Nanobody design against a DUF4926 domain-containing protein

The target is a bacterial DUF4926 domain-containing protein, or possibly one domain of it, with this sequence: MHTINLTRRKGDRRKIYRNFVTAYPLSLVRNMIPELDRVILTTNIPEYGLEKGDMGTVVLVHQGGKGYEVEFITLDGETVAIVSLFAAQVRPISSREIAHARVIN

The binder is a nanobody (VHH) that starts from this sequence: EVQLVESGGGLVKPGGSLRLSCAASGFTSDFPRDAWFRQAPGKEREFVSAIFVNGRTYYADSVKGRFTISRDNAKNSLYLQMNSLRAEDTAVYYCARLDGIGSIKRPGDYDYWGQGTLVTVSS

Backbone model:
């Protein structure tokens, strides 16, 4: 996760978040992850109660893969968060991964 | 700049129906996330429903099965059809648009807000 210095007003942070095309250089965009694919967080996002390694599902692809709208659900089906993320904040699942359960809160 | 204007609020009896509208104007990104929130007196603003440009929808548990969010892209308008209304649905209803990075359930992440429209459910 790229932590941009957001010590300014909330409006200034919004400018950093508003346009996926300008948030990351195109050379940093990997393969596009398709809608409905599973992804793994590559960084913690404490403001949404999310941690590195949490699994989510892509519900919308932003700007050809520059970013994603990702839904995170508890195992019993409750939505924890549906958040927009930069492409670098997620990765596809790997065939060599074993699923782990994390208790939220 | 984006402007959002709600309409359709009013007084309705329990069990009744009401349709809220939100007209949007101004340019945003290609992928806005539109939502309805509500705020009852003395309570925090709470998430009601959201819709994405691909048609995917989300609802608070308290309104699932009774409320339906929809969008008319040609009119740049957001709607909330509210059926089987209850006294606890009484609130000021706001439309909102999340254009940047954020969580659809968090009011503080939304970029644009309407002025609100009052819905009162009472005998």
């Amino acid at each position: 996760m790229h932590t941009i210095n957001l010590t300014r007003r909330k409006g200034d942070r919004r400018k950093i978040y508003r346009n996926f095309v300008t948030a990351y250089p195109l050379s940093l965009v990997r393969n596009m992850i398709p809608e409905l694919d599973r992804v793994i967080l590559t960084t913690n996002i404490p403001e949404y109660g999310l941690e590195k390694g949490d699994m989510g599902t892509v519900v919308l692809v932003h700007q050809g893969g520059k970013g994603y709208e990702v839904e995170f659900i508890t195992l019993d089906g409750e939505t924890v968060a549906i958040v927009s993320l930069f492409a670098a904040q997620v990765r596809p699942i790997s065939s060599r991964e074993i699923a782990h359960a994390r208790v939220i809160n | 700049e984006v402007q959002l204007v709600e309409s359709g609020g009013g007084l309705v009896k329990p069990g009744g129906s009401l349709r809220l509208s939100c007209a949007a104007s101004g340019f945003t990104s290609d992928f806005p996330r539109d939502a309805w929130f509500r705020q009852a007196p003395g309570k925090e603003r709470e998430f009601v429903s959201a819709i994405f440009v691909n048609g995917r929808t989300y609802y608070a548990d308290s309104v699932k099965g009774r409320f339906t969010i929809s969008r008319d892209n040609a009119k740049n308008s957001l709607y909330l059809q509210m059926n089987s209304l209850r006294a606890e649905d009484t609130a000021v209803y706001y439309c909102a648009r999340l254009d940047g990075i954020g969580s659809i359930k968090r009011p503080g992440d939304y970029d644009y807000w309407g002025q609100g429209t009052l819905v009162t459910v009472s005998s």

The site on the target centres on strands bearing Val59, Leu60, His62, Glu69, Glu71 and the stretch from Ile82 to Phe86, with Glu35 in a loop and Tyr48 in a helix. It mixes hydrophobic patches with acidic side chains. Numbering is sequential along each chain and follows no antibody scheme.

All structures and effects on binding here are computed rather than measured. Each mutant is made from, and compared with, the best design so far, called the template.

Bearing the R56F swap in CDR2, the binder is predicted to bind with about unchanged strength. Arginine and phenylalanine both rest against the target's Val59, so the ring seems to stand in for arginine's hydrocarbon stem, although the pose shifts. The starting design remains the template.

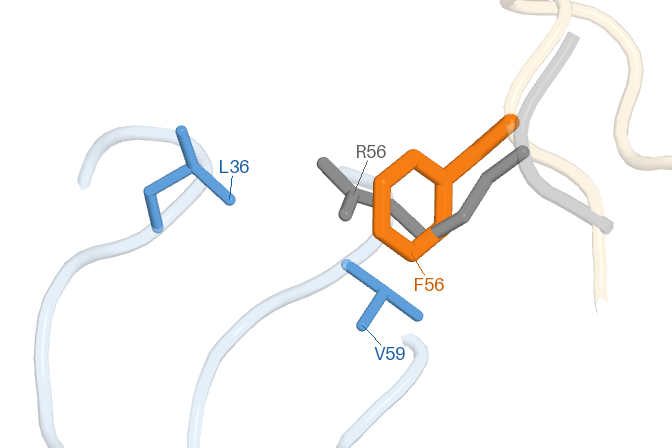
R56F near the target's Leu36 and Val59, with the old side chain gray, the new one orange and target residues blue. Only one of the repeated predictions is pictured each time, with dashes for its possible hydrogen bonds; the text counts only contacts that most of the models share.

If N54T is introduced into CDR2, binding is expected to weaken. The binder's Asn54 hydrogen-bonds to the target's Glu35 and Val59 backbone and lies against Leu60. The mutant cannot be placed reliably, perhaps because threonine's short, branched side chain cannot reproduce the amide's bonds.

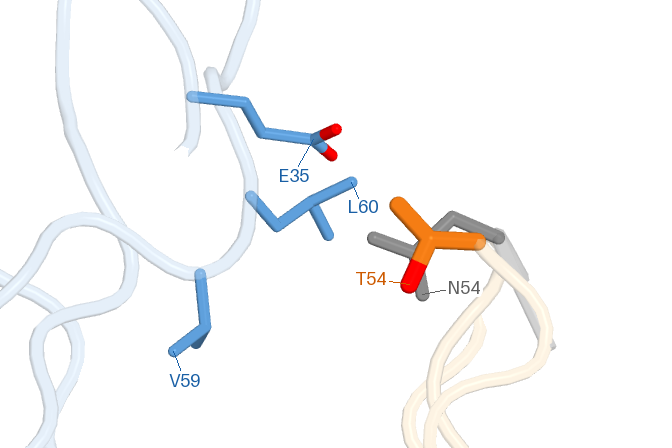
N54T laid onto the template's pose, beside the target's Glu35, Val59 and Leu60.

Due to F52N, the modelled interaction is undermined. Phe52 in CDR2 covers the target's Leu60 and Glu69, whereas the asparagine mutant has no dependable pose. A small polar group is probably a poor replacement for that broad nonpolar face.

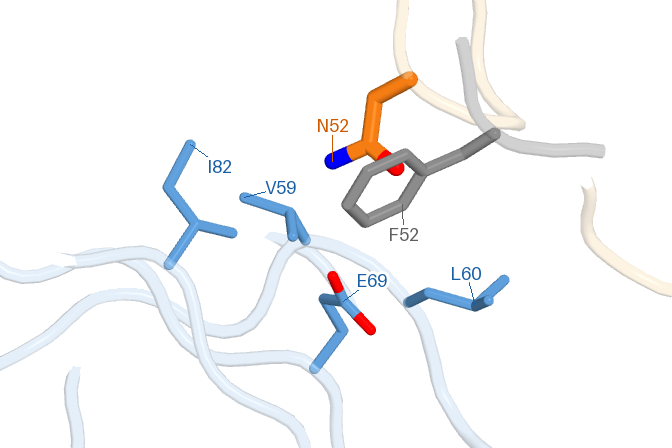
F52N with the target's Val59, Leu60, Glu69 and Ile82.

When it comes to I101M/I104L in CDR3, predicted binding gets better. The binder's Ile101 touches the target's Tyr17, Phe20, Ser84 and Phe86; in a shifted pose, the more flexible methionine lies along Ser84, Leu85 and Phe86. The binder's Leu104 keeps the backbone hydrogen bond and packing with the target's Ile82. Elsewhere, the binder's Arg56 gains a salt bridge to the target's Glu35, while its Arg33 loses a hydrogen bond to Ser84. Neither swap can be credited alone, and both enter the template.

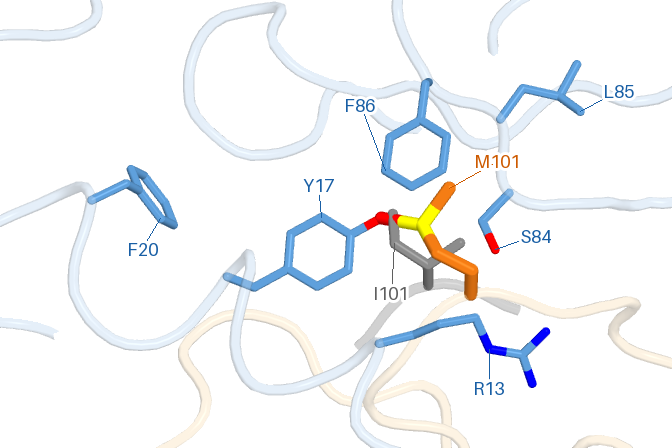
I101M among the target's Tyr17, Phe20, Ser84, Leu85 and Phe86.

Bearing F52I/S103K, the binder is predicted to bind far less strongly. The template's Phe52 contacts the target's Val59, Leu60 and Glu69, and its Ser103 in CDR3 meets Tyr48. No trustworthy pose emerges for the mutant. Losing the ring is a plausible cause, given F52N, but the lysine may contribute.

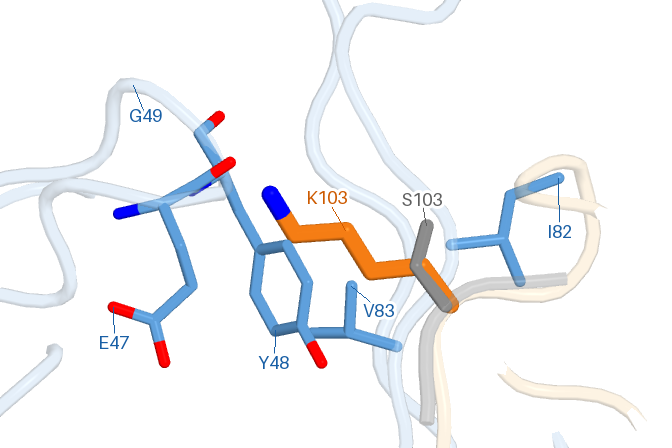
S103K laid onto the template's pose, near the target's Glu47, Tyr48 and Ile82.

If F31D is introduced into CDR1, binding is expected to improve. The binder's Phe31 leans on the target's His62 and Gln63, while aspartate stays against His62 and adds a hydrogen bond to it. This polar patch appears to prefer a bonding partner to a bare ring. Asp31 joins the template.

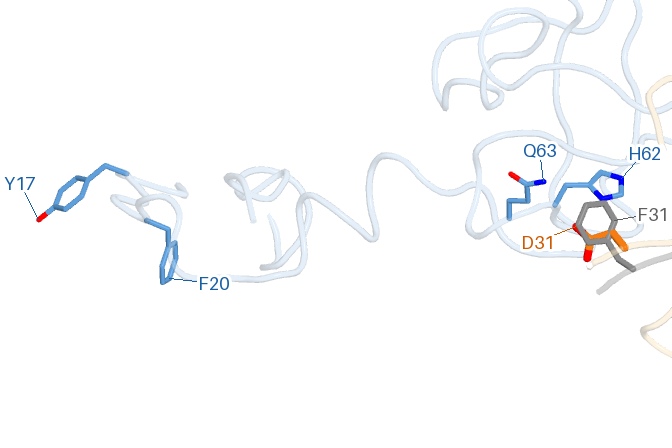
F31D with the target's Tyr17, Phe20, His62 and Gln63.

Due to N54M, the computed interaction is severely undermined. The hydrogen bonds to the target's Glu35 and Val59 disappear, and methionine only grazes Leu60. The binder also moves, taking its Arg33 off the target's His62 and its Met101 off Ser84. Together with N54T, this suggests that the amide helps anchor CDR2.

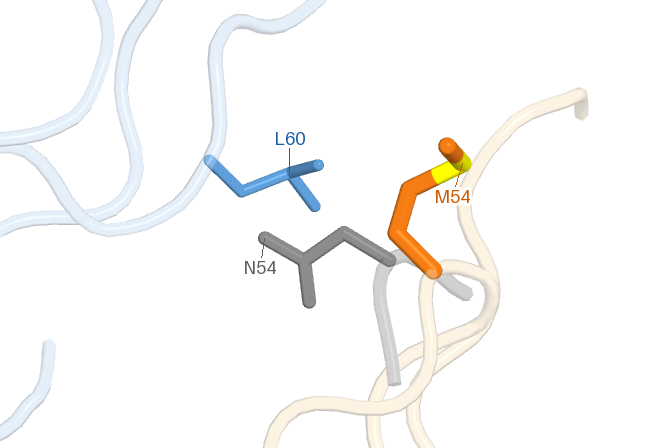
N54M near the target's Leu60, with the old binder laid onto the new pose.

As for D31Y/L104I, predicted binding gets much worse. Tyrosine contacts the target's His62 and Gln63 without aspartate's hydrogen bond, while isoleucine preserves leucine's contacts with Ile82. The pose changes, bringing the binder's Phe52 against Ile82 too. The missing bond fits the lesson of F31D, though either swap may carry a cost.

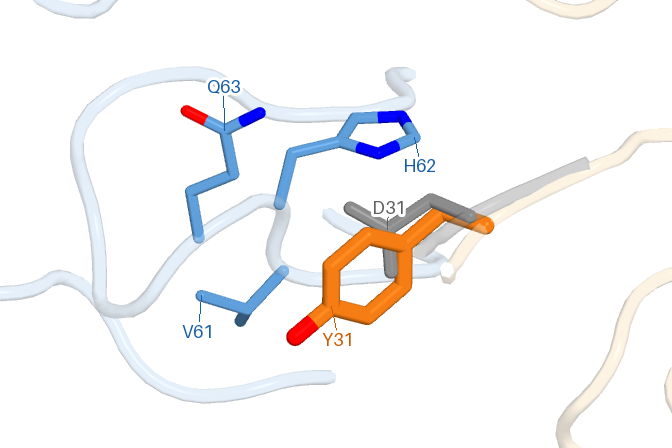
D31Y beside the target's Val61, His62 and Gln63.

Bearing R56A/G100R, the binder is predicted to bind about as strongly as before. Alanine gives up most of arginine's contact with the target's Val59, and CDR3 position 100 only brushes Ser84 with either residue. New packing of the binder's Asp31 on the target's Leu60, and of its Tyr58 on Val59, may compensate. Neither swap is kept.

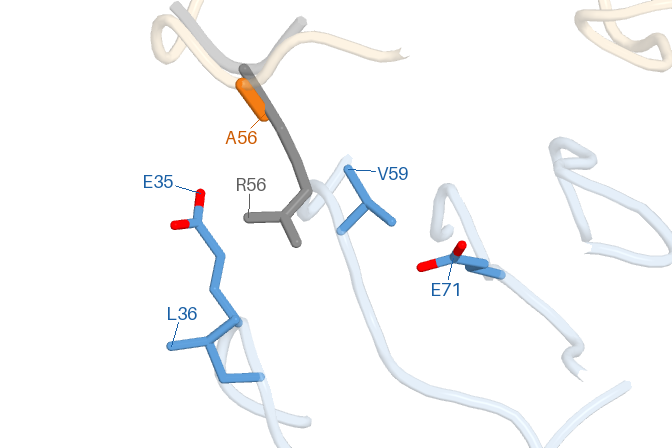
R56A with the target's Glu35, Leu36, Val59 and Glu71.

If R33I/N54M is introduced, binding is expected to weaken sharply. Arg33 in CDR1 lies against the target's His62 and forms a salt bridge with Glu69, which isoleucine cannot make. The binder's Asn54 amide goes too, and the mutant's placement is uncertain. Since N54M is very damaging alone, the cost of R33I remains unknown.

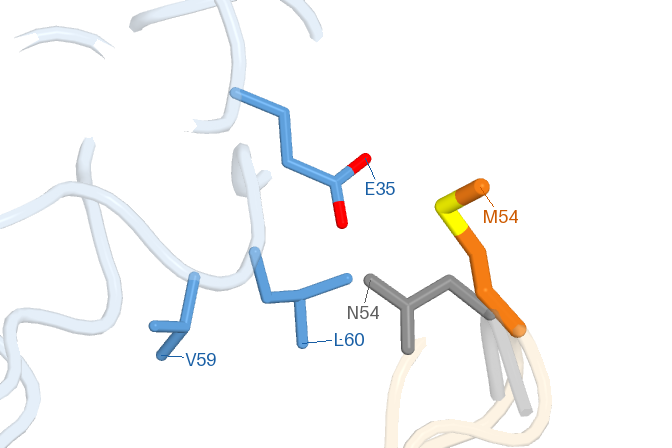
N54M laid onto the template's pose, near the target's Glu35, Val59 and Leu60.

Due to D99E/S103A in CDR3, the modelled interaction is reinforced. The binder's Asp99 has no steady partner on the target, whereas the longer glutamate just reaches Ile16 and Phe20. Alanine, like serine, sits against the target's Tyr48. These small differences explain little, but the pose adjusts and the binder's Asp31 gains a hydrogen bond to the target's Gln63 backbone, so the benefit may be indirect. Both swaps enter the template.

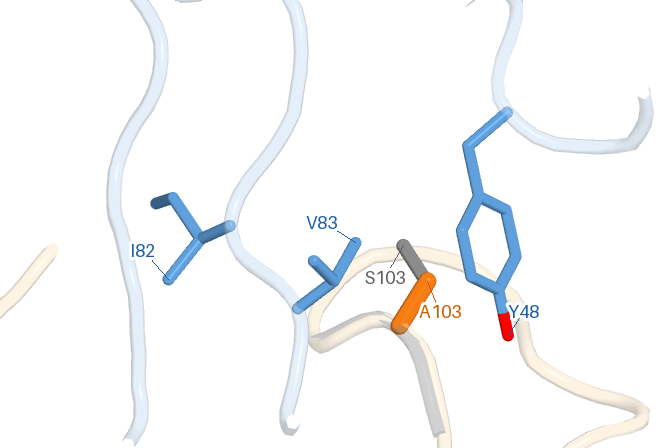
S103A near the target's Tyr48, Ile82 and Val83, with the old binder laid onto the new pose.

When it comes to G100H, predicted binding stays about where it was. Glycine scarcely meets the target's Ser84, while histidine settles against Arg14 in an altered pose. The added contact brings no evident benefit, and the template keeps glycine.

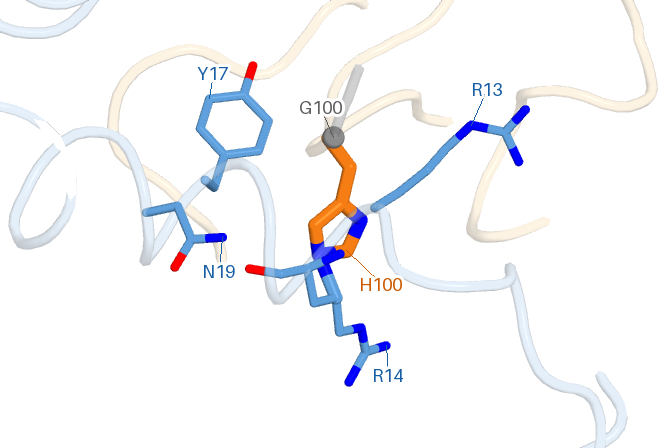
G100H with the target's Arg13, Arg14, Tyr17 and Asn19.

Bearing D31Y/R106I, the binder is predicted to bind less strongly. As the pose shifts, tyrosine only skims the target's Val61, His62 and Gln63, without aspartate's hydrogen bonds. In CDR3, isoleucine retains arginine's contact with the target's Tyr48 but loses its bond to the Glu47 backbone. Either loss of polar contact could explain the decline.

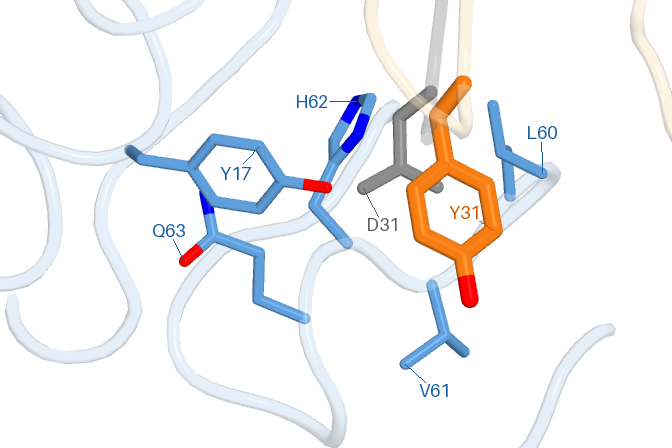
D31Y near the target's Leu60, Val61, His62 and Gln63.

If D31Q/F52S is introduced, binding is expected to weaken greatly. The template's Asp31 bonds to the target's His62 and Gln63, and its Phe52 spans Val59, Leu60 and Glu69. The mutant has no well-defined pose. Serine probably leaves the hydrophobic patch uncovered, but its effect cannot be separated from glutamine's.

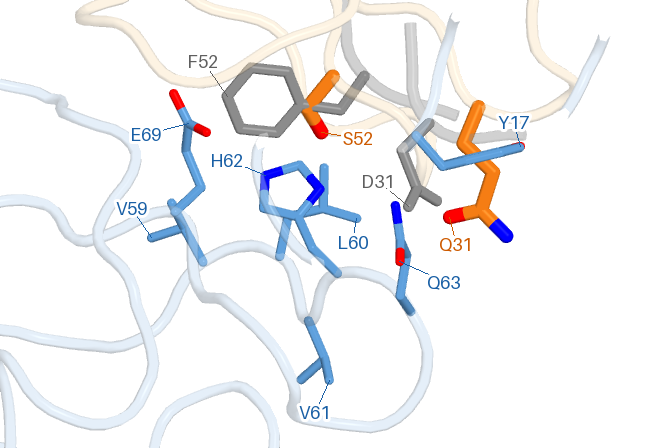
D31Q/F52S laid onto the template's pose, near the target's Val59, Leu60, His62, Gln63 and Glu69.

Due to R56L/L104F, the computed interaction is badly undermined. In this template, Arg56 forms a salt bridge with the target's Glu35, packs against Val59 and bonds to its backbone, while the binder's Leu104 pairs with Ile82. The mutant cannot be positioned with confidence. Earlier templates tolerate losing Arg56, so crowding by phenylalanine is plausible, though the arginine's polar contacts may now matter.

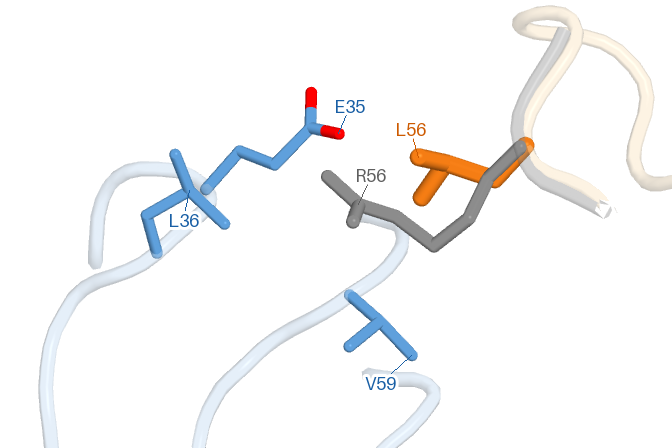
R56L laid onto the template's pose, beside the target's Glu35, Leu36 and Val59.

With R56Q/L104I, predicted binding gets worse. Glutamine loses the salt bridge to the target's Glu35 and hardly reaches Val59, while isoleucine maintains the contacts with Ile82. In the shifted pose, the binder's Phe52, Val53 and Ala103 gain packing on the target's Ile82, Leu60 and Val83, respectively. That apparently fails to offset the lost polar contacts, isoleucine's different branching, or both.

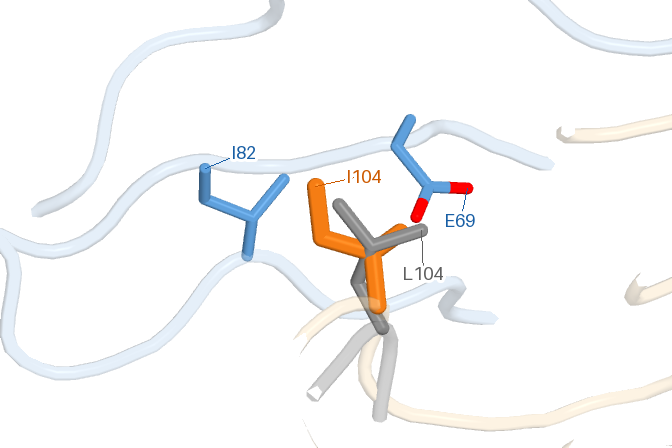
L104I with the target's Glu69 and Ile82.

Bearing E99M/A103Y, the binder is predicted to bind far less strongly. Methionine loses glutamate's light touch on the target's Ile16 and Phe20. Tyrosine keeps alanine's contact with the target's Tyr48, extends to Ala81 and Ile82, and hydrogen-bonds to the Val80 backbone. The binder's Asp109 even gains a salt bridge to the target's Arg13. The contacts do not explain so large a drop.

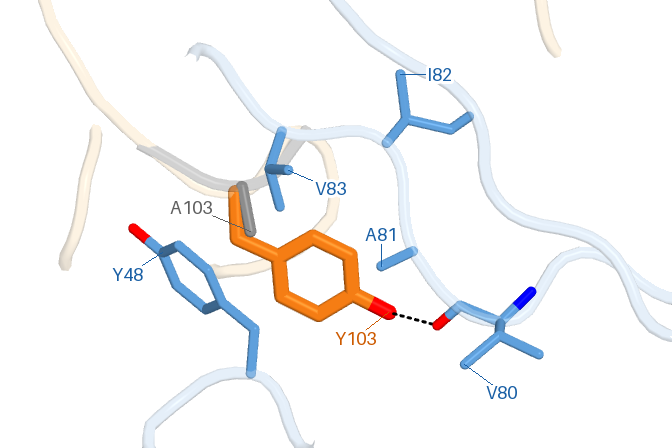
A103Y among the target's Tyr48, Val80, Ala81, Ile82 and Val83.

If D31F/M101I is introduced, restoring two starting residues, binding is expected to weaken steeply. Phenylalanine meets the target's His62 and Gln63 without hydrogen bonds. In the changed pose, isoleucine touches the target's Ser84 and Phe86 but lacks methionine's contacts with Phe20 and Leu85. Both losses plausibly contribute.

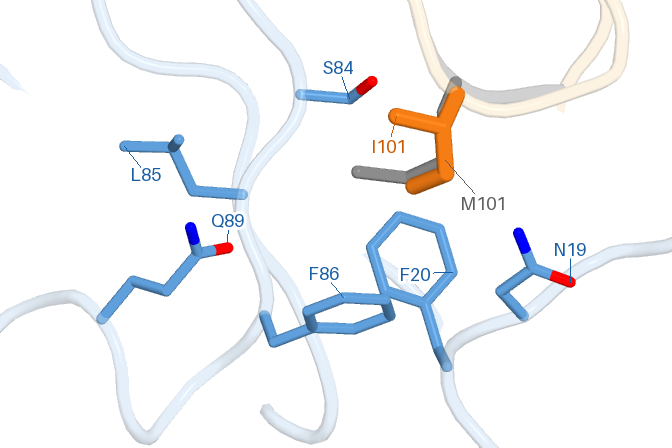
M101I with the target's Phe20, Ser84, Leu85 and Phe86.

Under A103S/K105R, the modelled interaction is essentially undisturbed. Serine, like alanine, rests on the target's Tyr48. Lys105 in CDR3 only brushes the target's Thr79 and Ile82, whereas arginine, in a shifted pose, lies against Thr79 and bonds to the backbones of Thr79 and Val80. The swaps may each be neutral or may cancel, and neither is kept.

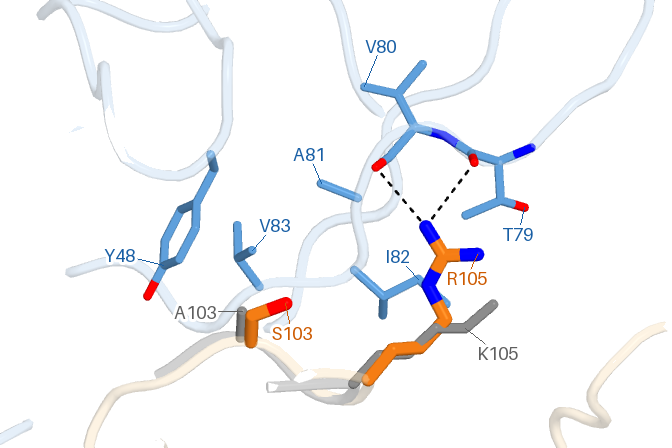
A103S/K105R near the target's Tyr48, Thr79, Val80 and Ile82.

The best design overall carries F31D/D99E/I101M/S103A/I104L and is predicted to bind far better than the start, with a confidently modelled interface. Its sequence is: EVQLVESGGGLVKPGGSLRLSCAASGFTSDDPRDAWFRQAPGKEREFVSAIFVNGRTYYADSVKGRFTISRDNAKNSLYLQMNSLRAEDTAVYYCARLEGMGALKRPGDYDYWGQGTLVTVSS

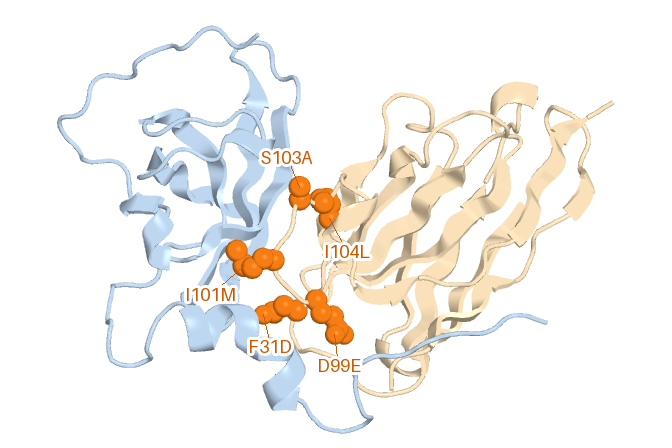
The whole final complex, with the target pale blue, the binder pale orange and side chains that differ from the start as orange spheres.

The predictions favor a binder that combines hydrophobic cover of the target's strands with well-placed polar groups. Single swaps give the clearest evidence: aspartate at binder position 31 to hydrogen-bond with the target's His62, phenylalanine at 52 to cover Val59 and Leu60, and asparagine at 54 to bond with Glu35 and the Val59 backbone. Binder arginines at 33, 56 and 106 meet the target's Glu69, Glu35 and Glu47 backbone, respectively, although none is shown to be essential alone, and Arg56 is replaceable in earlier templates.

In CDR3, the predictions favor methionine at 101 along the target's Ser84 to Phe86 together with leucine at 104 against Ile82, and glutamate at 99 together with a small residue at 103 beside the target's Tyr48. These preferences rest on paired swaps. The binder's Gly102 and Leu104 also tie the loop to the target's strand through backbone hydrogen bonds, while position 100 tolerates larger residues without evident gain.

The predictions argue against an aromatic residue at binder position 31, removal of the ring at 52, and threonine or methionine at 54. More tentatively, they disfavor bulky residues at 103 and isoleucine or phenylalanine at 104. Extra contacts alone are no assurance of stronger predicted binding.